Engineer: This site asks a binder to cover a hydrophobic patch between a helix and a strand while also satisfying an arginine and a glutamate at its edges. The target is a DUF2493 domain-containing protein, and the binder is a nanobody, numbered sequentially rather than by an antibody scheme.

Target: MRILICAGRHYADTKKSRQVLDAYHRLRPVQVLIHGGNQFLGSDIEEWAREIGIDVVRYPPNWQRHGKQAERQRNHFMLTDSHPDVVIALPGGDDTSELVCQARASGISVLTVEN

Starting nanobody: EVQLVESGGGLVQPGGSLRLSCAASGFTISEYYTSWVRQAPGKGLEWIGTIKQSGGTYYNPSLKSLVTISRDNSKNTLYLQMNSLRAEDTATYYCAASLFNIPEDDFDLYFYWGQGTTVTVSS

The predicted pose of the binder on its target:
């Protein structure tokens, strides 16, 4: 499975995020972890992937080029370029909701997680 | 030693009501999406409804007027209230838990399942 994980910038529950990732990987083995790279959890979820030999792909926003539109442009490119099988959405704000909306509009499965 | 144990099934007359219980042990049910799912004889699994970690509920639209899901966190127990029961409600009723808000037909994403309790609706 190619999984895209997103969360709000301030979502900090590393215990919950690892619990979610471990549970998904057990049910459906993961080969690739995709993320935006601008969340608080970014380093911890990459450490999780490294510990079990999962490949990591990052899609950081280009604030210098796109300014206010950087995250929206990144989300669009990330979804079209990374070919995720599923989006796993941890709690987040408008930026997480926008990504989920785009994923569903593109026919990509979304699993949401409540805190 | 995680367990989900359903109880309260049995024989009930058409038009009757029944309350099923699901006692959880080895985990805290308020930390999971917890759901009721049923299987009529010779049929596939049918999702009934889910209660979120926050306590919000959502239901299969075809069953929404007939069922109510509730949770007692102090007893670590999930409940299903069923009203106006019909012969077609005869099934084995399961409780199940997941960390994900699962699409209604993706049953292999449930982490924990109960053994089920049988409800028979007959005259």
């Amino acid at each position: 499975m190619r999984i895209l994980i997103c969360a709000g910038r301030h979502y900090a529950d590393t215990k919950k995020s690892r619990q979610v990732l471990d549970a998904y990987h057990r049910l459906r083995p993961v080969q690739v972890l995709i993320h935006g790279g601008n969340q608080f959890l970014g380093s911890d979820i990459e450490e999780w992937a490294r510990e079990i030999g999962i490949d990591v792909v990052r899609y950081p926003p280009n604030w210098q080029r796109h300014g206010k539109q950087a995250e929206r442009q990144r989300n669009h490119f990330m979804l079209t370029d990374s070919h995720p099988d599923v989006v796993i959405a941890l709690p987040g704000g408008d930026d997480t909701s926008e990504l989920v909306c785009q994923a569903r509009a593109s026919g990509i499965s979304v699993l949401t997680v409540e805190n | 030693e995680v367990q989900l144990v359903e109880s309260g099934g049995g024989l009930v007359q058409p038009g009757g009501s029944l309350r099923l219980s699901c006692a959880a042990s080895g985990f805290t049910i308020s930390e999971y999406y917890t759901s009721w799912v049923r299987q009529a004889p010779g049929k596939g699994l049918e999702w009934i409804g889910t209660i979120k970690q926050s306590g919000g509920t959502y239901y299969n639209p075809s069953l929404k007027s007939l069922v109510t899901i509730s949770r007692d966190n102090s007893k670590n127990t999930l409940y299903l209230q069923m009203n106006s029961l019909r012969a077609e409600d005869t099934a084995t009723y399961y409780c199940a838990a997941s960390l994900f808000n699962i699409p209604e037909d993706d049953f292999d994403l449930y982490f924990y399942w109960g053994q089920g309790t049988t409800v028979t609706v007959s005259s």

Analyst: Every structure and outcome here is computed, not measured. At the start, the binder's CDR3 lays L99, F100, L109 and F111 over the patch, pairs its backbone at N101 with target T112, and forms salt bridges from D106 and D108 to target R28. Binder Y33 and K52 meet target E114.

Engineer: Trial 1 makes D108S and L109F in CDR3. What happens?

Analyst: The design is predicted to bind more weakly than the start. Phenylalanine touches the same target residues as leucine, but serine offers target R28 only a hydrogen bond, and binder D106 loses its salt bridge too. Lost charge pairing is a plausible cause, though neither change is isolated.

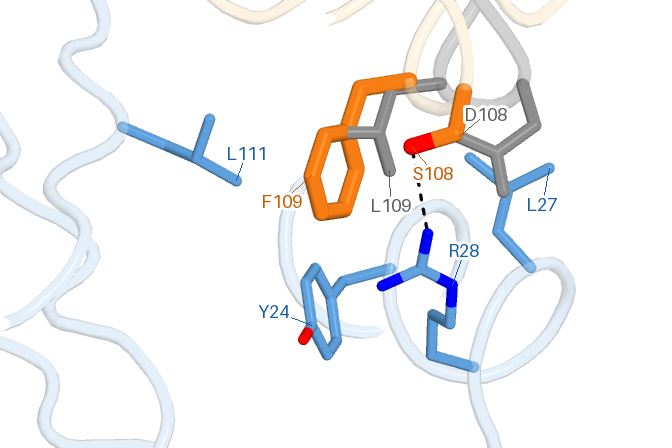
D108S and L109F near target Y24, R28 and L111, with old side chains gray, new ones orange and target residues blue. In every panel, a dashed line is a polar contact in that particular model; a bond that most other predictions lack is treated as absent in the text.

Engineer: Trial 2 pairs Y32Q in CDR1 with Q53E in CDR2.

Analyst: It is a poorer predicted binder. Originally, binder Y32 only grazes target Q19, and Q53 grazes target E114 and N115. The variant cannot be placed reliably, so contacts don't explain the loss.

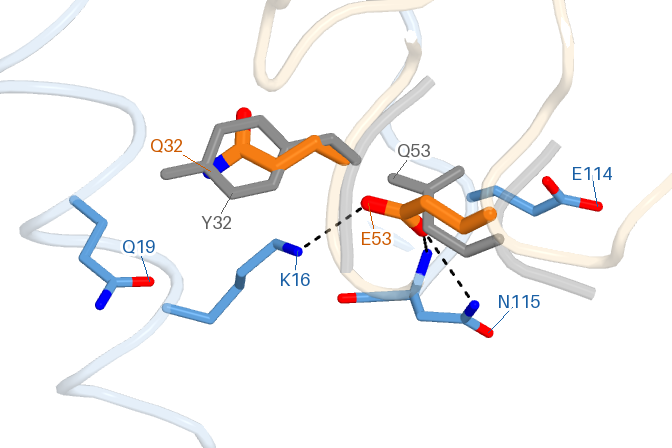
Y32Q and Q53E with target K16, Q19, E114 and N115.

Engineer: What about Q53P, in trial 3?

Analyst: Predicted binding is about the same, so the starting design remains the current lead. Proline is as peripheral as glutamine, and a new backbone hydrogen bond from binder S54 to target E114 brings no evident benefit.

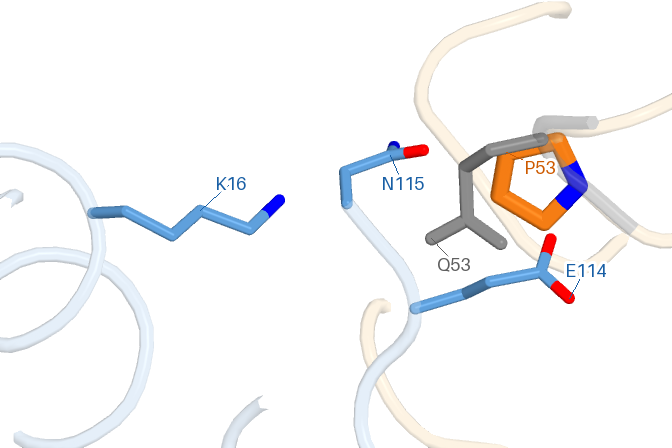
Q53P with target K16, E114 and N115.

Engineer: Trial 4 combines N101D and L109Y in CDR3.

Analyst: The modelled interaction gets weaker. Before the changes, binder N101 hydrogen-bonds to target T112, and L109 rests against target Y24, R28 and L111. No dependable pose emerges afterwards, and either change could be responsible.

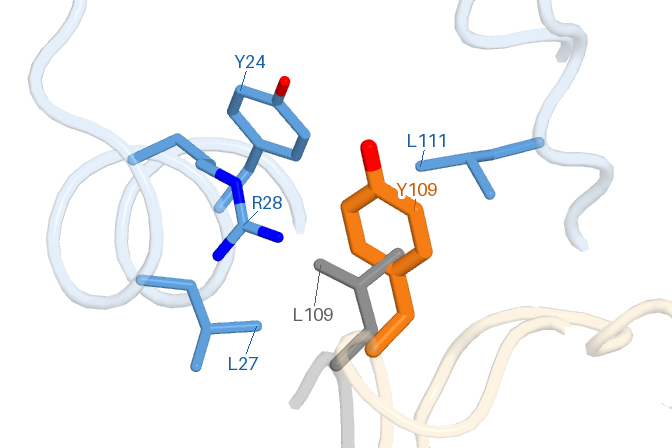
L109Y with target Y24, L27, R28 and L111.

Engineer: Trial 5 puts a large ring into CDR3 with P103W.

Analyst: Predicted binding is essentially unchanged, and the change is not kept. Proline lies against target L111, whereas tryptophan finds no lasting partner, which suggests that this contact contributes little.

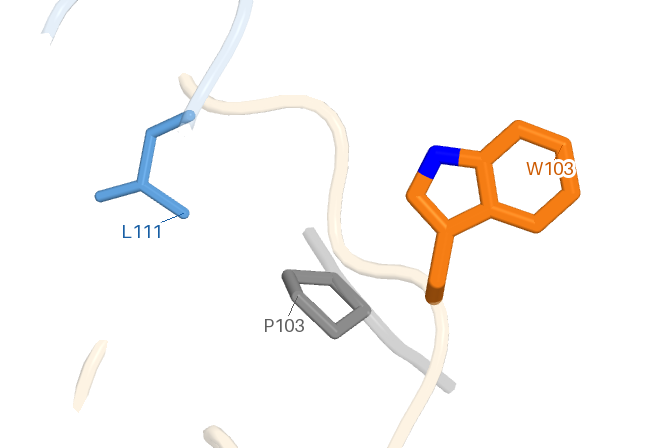
P103W beside target L111.

Engineer: And D106E, in trial 6?

Analyst: It is predicted to bind more tightly and becomes the current lead. Both acids form a salt bridge from CDR3 to target R28. Glutamate's extra methylene may let the charges meet more comfortably, but the contacts themselves show no difference.

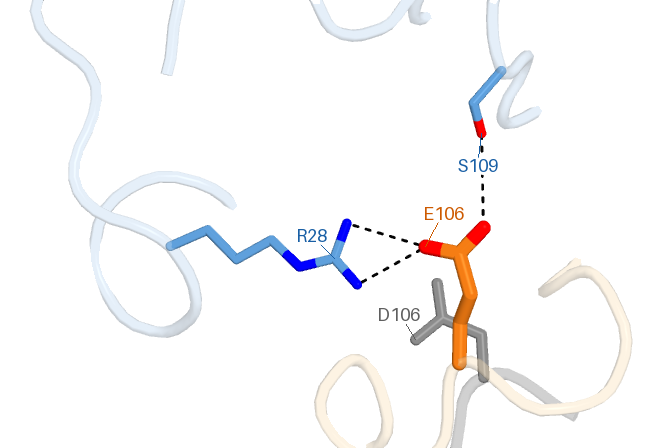
D106E with target R28 and S109.

Engineer: Trial 7 makes Q53P on this new background.

Analyst: The modelled interaction holds about level, so glutamine stays. Either residue just brushes target E114, and binder S54 again gains its backbone hydrogen bond to that glutamate.

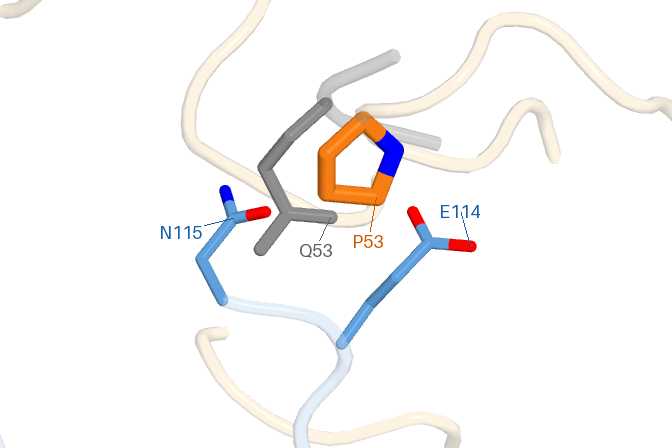
Q53P near target E114 and N115.

Engineer: Trial 8 replaces two CDR3 acids, with E106N and D108W.

Analyst: This is a poorer predicted binder than the current lead. Both salt bridges to target R28 vanish: asparagine has no stable contact, and tryptophan merely leans on the arginine. Binder P103 also leaves target L111, and binder L109 leaves R28. The ring apparently cannot make up for those losses.

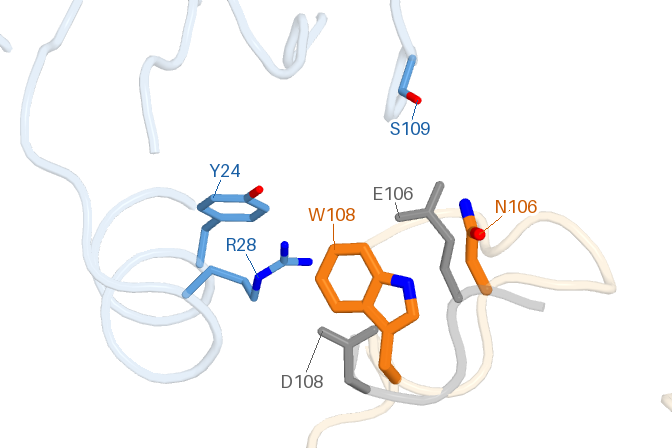
E106N and D108W with target Y24, R28 and S109.

Engineer: How do L99S and E106P fare in trial 9?

Analyst: The design is predicted to bind far more weakly. In the current lead, binder L99 touches target Q19 and E106 pairs with target R28, but the variant has no trustworthy pose. Serine removes hydrophobic surface, while proline removes a charge and constrains the loop; any of these might matter.

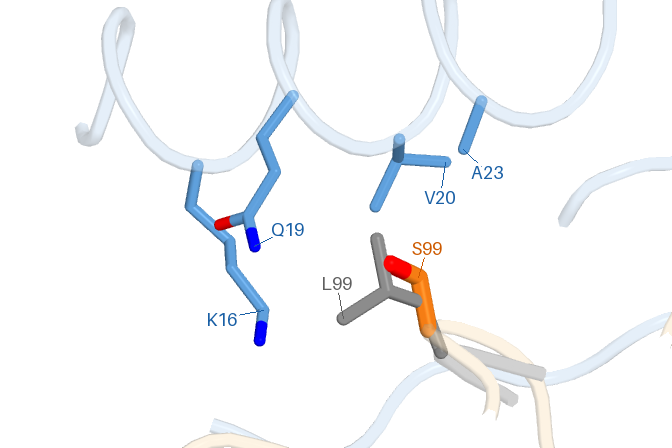
L99S with target K16, Q19, V20 and A23.

Engineer: Trial 10 enlarges a CDR3 aromatic with F100W.

Analyst: The modelled interaction gets stronger, and W100 is carried forward. Both rings contact target V20, Y24 and L111. Tryptophan gives up target I88 and V113 and reaches A23 and L27 on the helix, so its broader ring probably suits the helical side of the patch.

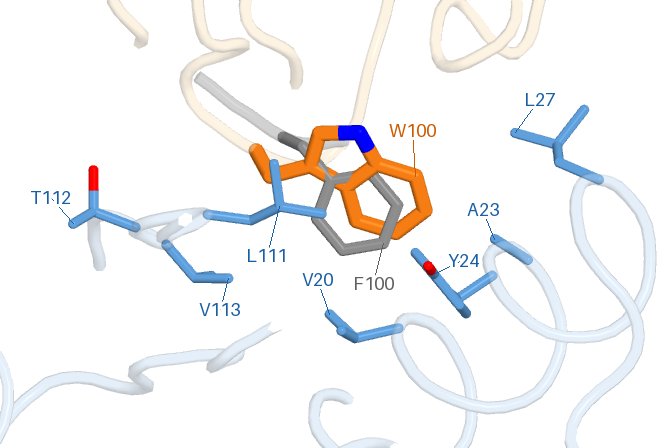
F100W among target V20, A23, Y24, L27, L111 and V113.

Engineer: Trial 11 introduces two tyrosines, W100Y and L109Y.

Analyst: That makes a much poorer predicted binder. The tryptophan and leucine both cover target Y24 and L111, and the tyrosines cannot be positioned with confidence. Disturbed hydrophobic packing is a reasonable guess, with no new contacts to confirm it.

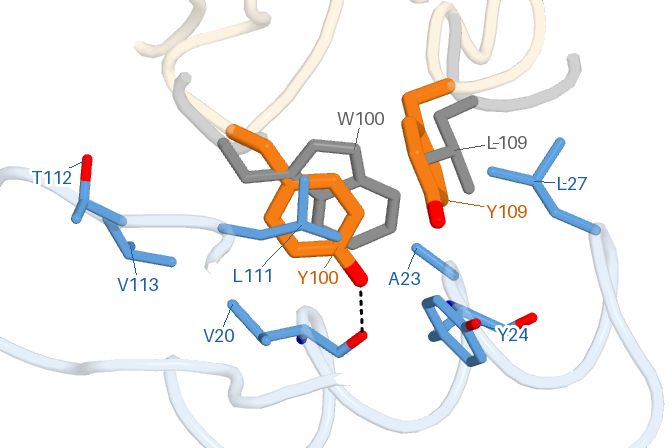
W100Y and L109Y with target V20, A23, Y24, L27 and L111.

Engineer: In trial 12, W100Y comes with E106Y.

Analyst: Predicted binding is far weaker. Binder Y100 hydrogen-bonds to the target backbone at V20 and Y24, but lacks tryptophan's contacts with A23 and L27. Binder Y106 keeps a hydrogen bond to target S109 and loses the salt bridge to R28. New hydrogen bonds, including one from binder N101 to target T112, seem not to compensate, though the two changes cannot be separated.

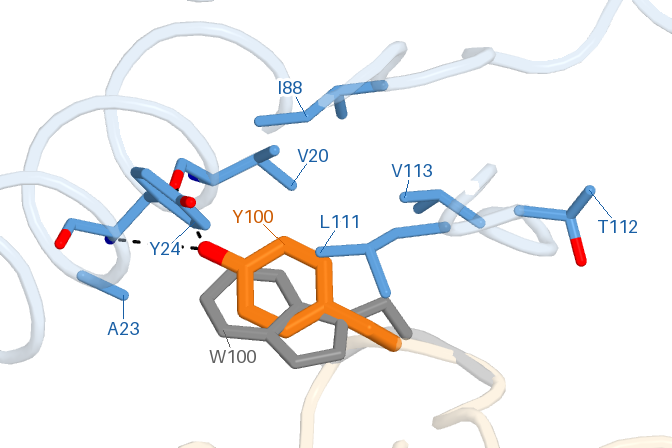
W100Y with target V20, Y24, I88, L111 and V113.

Engineer: Trial 13 combines Y33F in CDR1 with L109Y.

Analyst: The modelled interaction weakens. Binder Y109 adds contacts with target V86 and S109 and a hydrogen bond to R28. However, F33 lacks the hydroxyl that bonds to the target backbone at T112 and E114. The binder also loses E106's salt bridge, Y32's hydrogen bond to target Q19 and W100's contact with target L27. These losses may outweigh the gains.

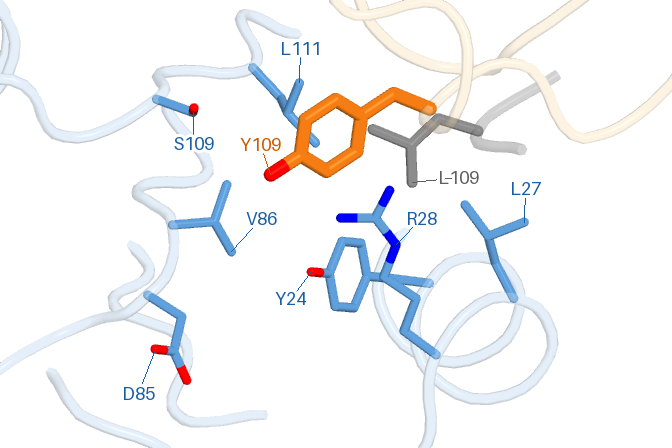
L109Y with target Y24, R28, V86, S109 and L111.

Engineer: Trial 14 shrinks two CDR3 residues, with D108G and F111L.

Analyst: The result is a better predicted binder, and both changes stay. Glycine gives up the salt bridge to target R28 and hardly meets the target. The new leucine keeps target A23 and L27 but drops R26, and binder E106 loses its hydrogen bond to target S109. These losses don't explain the gain. Glycine might relax the loop, or leucine might fit the helix better.

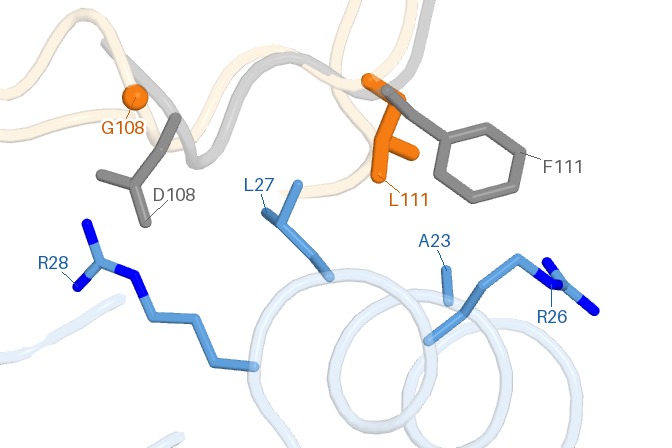
D108G and F111L with target A23, R26, L27 and R28.

Engineer: What do Q53P and L109Y do together in trial 15?

Analyst: The design is predicted to bind more tightly and becomes the current lead. Here leucine touches only target R28 and L111, while tyrosine also reaches Y24, V86 and S109 and hydrogen-bonds to R28. Binder G108's backbone now bonds to that arginine, and E106 regains target S109, although P103 leaves target L111.

Binder P53 makes no consistent contact and is neutral alone on earlier backgrounds, so tyrosine is the likelier contributor. Its presence in three losing trials suggests that the accompanying changes, or the neighbouring glycine, matter.

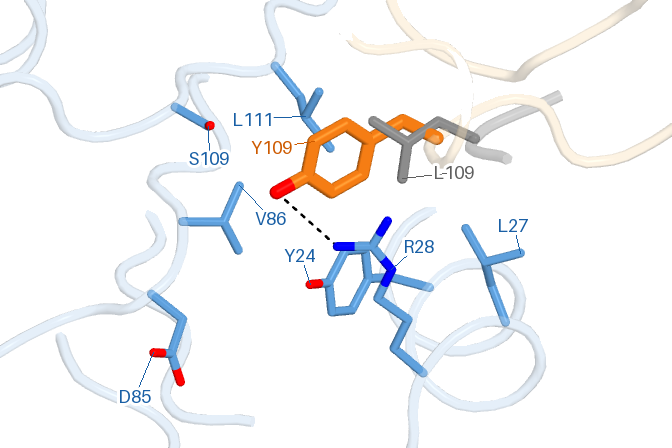
L109Y among target Y24, R28, V86, S109 and L111.

Engineer: Trial 16 makes K52S in CDR2 and I102V in CDR3.

Analyst: The modelled interaction strengthens, and both are kept. Serine replaces lysine's salt bridge to target E114 with a hydrogen bond. Binder Y33 and P53 settle against that glutamate, and S54 gains a backbone hydrogen bond to it. Valine loses isoleucine's faint contact with target L111. The small serine may let CDR2 close around E114, but its effect is not isolated from valine's.

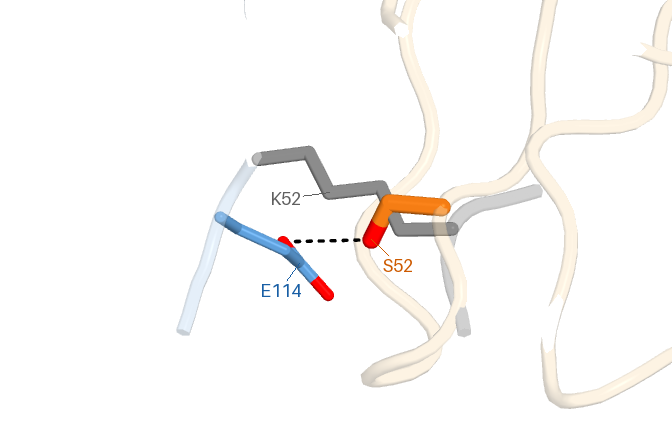
K52S beside target E114.

Engineer: Which design is best overall?

Analyst: The one from trial 16, carrying K52S, Q53P, F100W, I102V, D106E, D108G, L109Y and F111L. It is a far better predicted binder than the start, with a confidently modelled interface.

Final nanobody: EVQLVESGGGLVQPGGSLRLSCAASGFTISEYYTSWVRQAPGKGLEWIGTISPSGGTYYNPSLKSLVTISRDNSKNTLYLQMNSLRAEDTATYYCAASLWNVPEDEFGYYLYWGQGTTVTVSS

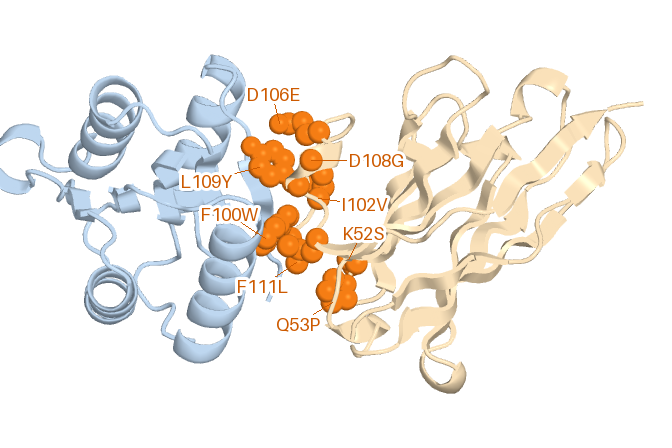
The whole final complex, with the target pale blue, the binder pale orange and side chains that differ from the start as orange spheres.

Engineer: So what does this target want from a binder?

Analyst: The predictions favor a hydrophobic CDR3 centred on tryptophan at binder position 100, covering target V20, A23, Y24 and L111. Leucines at binder positions 99 and 111 lie along the helix, while N101 pairs with the strand backbone at target T112.

Around target R28, they favor binder E106, G108 and Y109 together. In the final model, the glycine backbone and the tyrosine hydrogen-bond to the arginine, while E106 bonds to target S109. Around target E114, they favor binder Y33 and small hydrogen-bonding side chains at 52 and 54. Neither target charge appears to require a salt bridge when other polar partners surround it.

The predictions discourage tyrosine at binder position 100, uncharged replacements at 106, serine at 99, aspartate at 101 and removal of the Y33 hydroxyl. Each of those warnings comes from paired changes, so they are less certain than the predicted preferences for W100 and E106, which single changes support.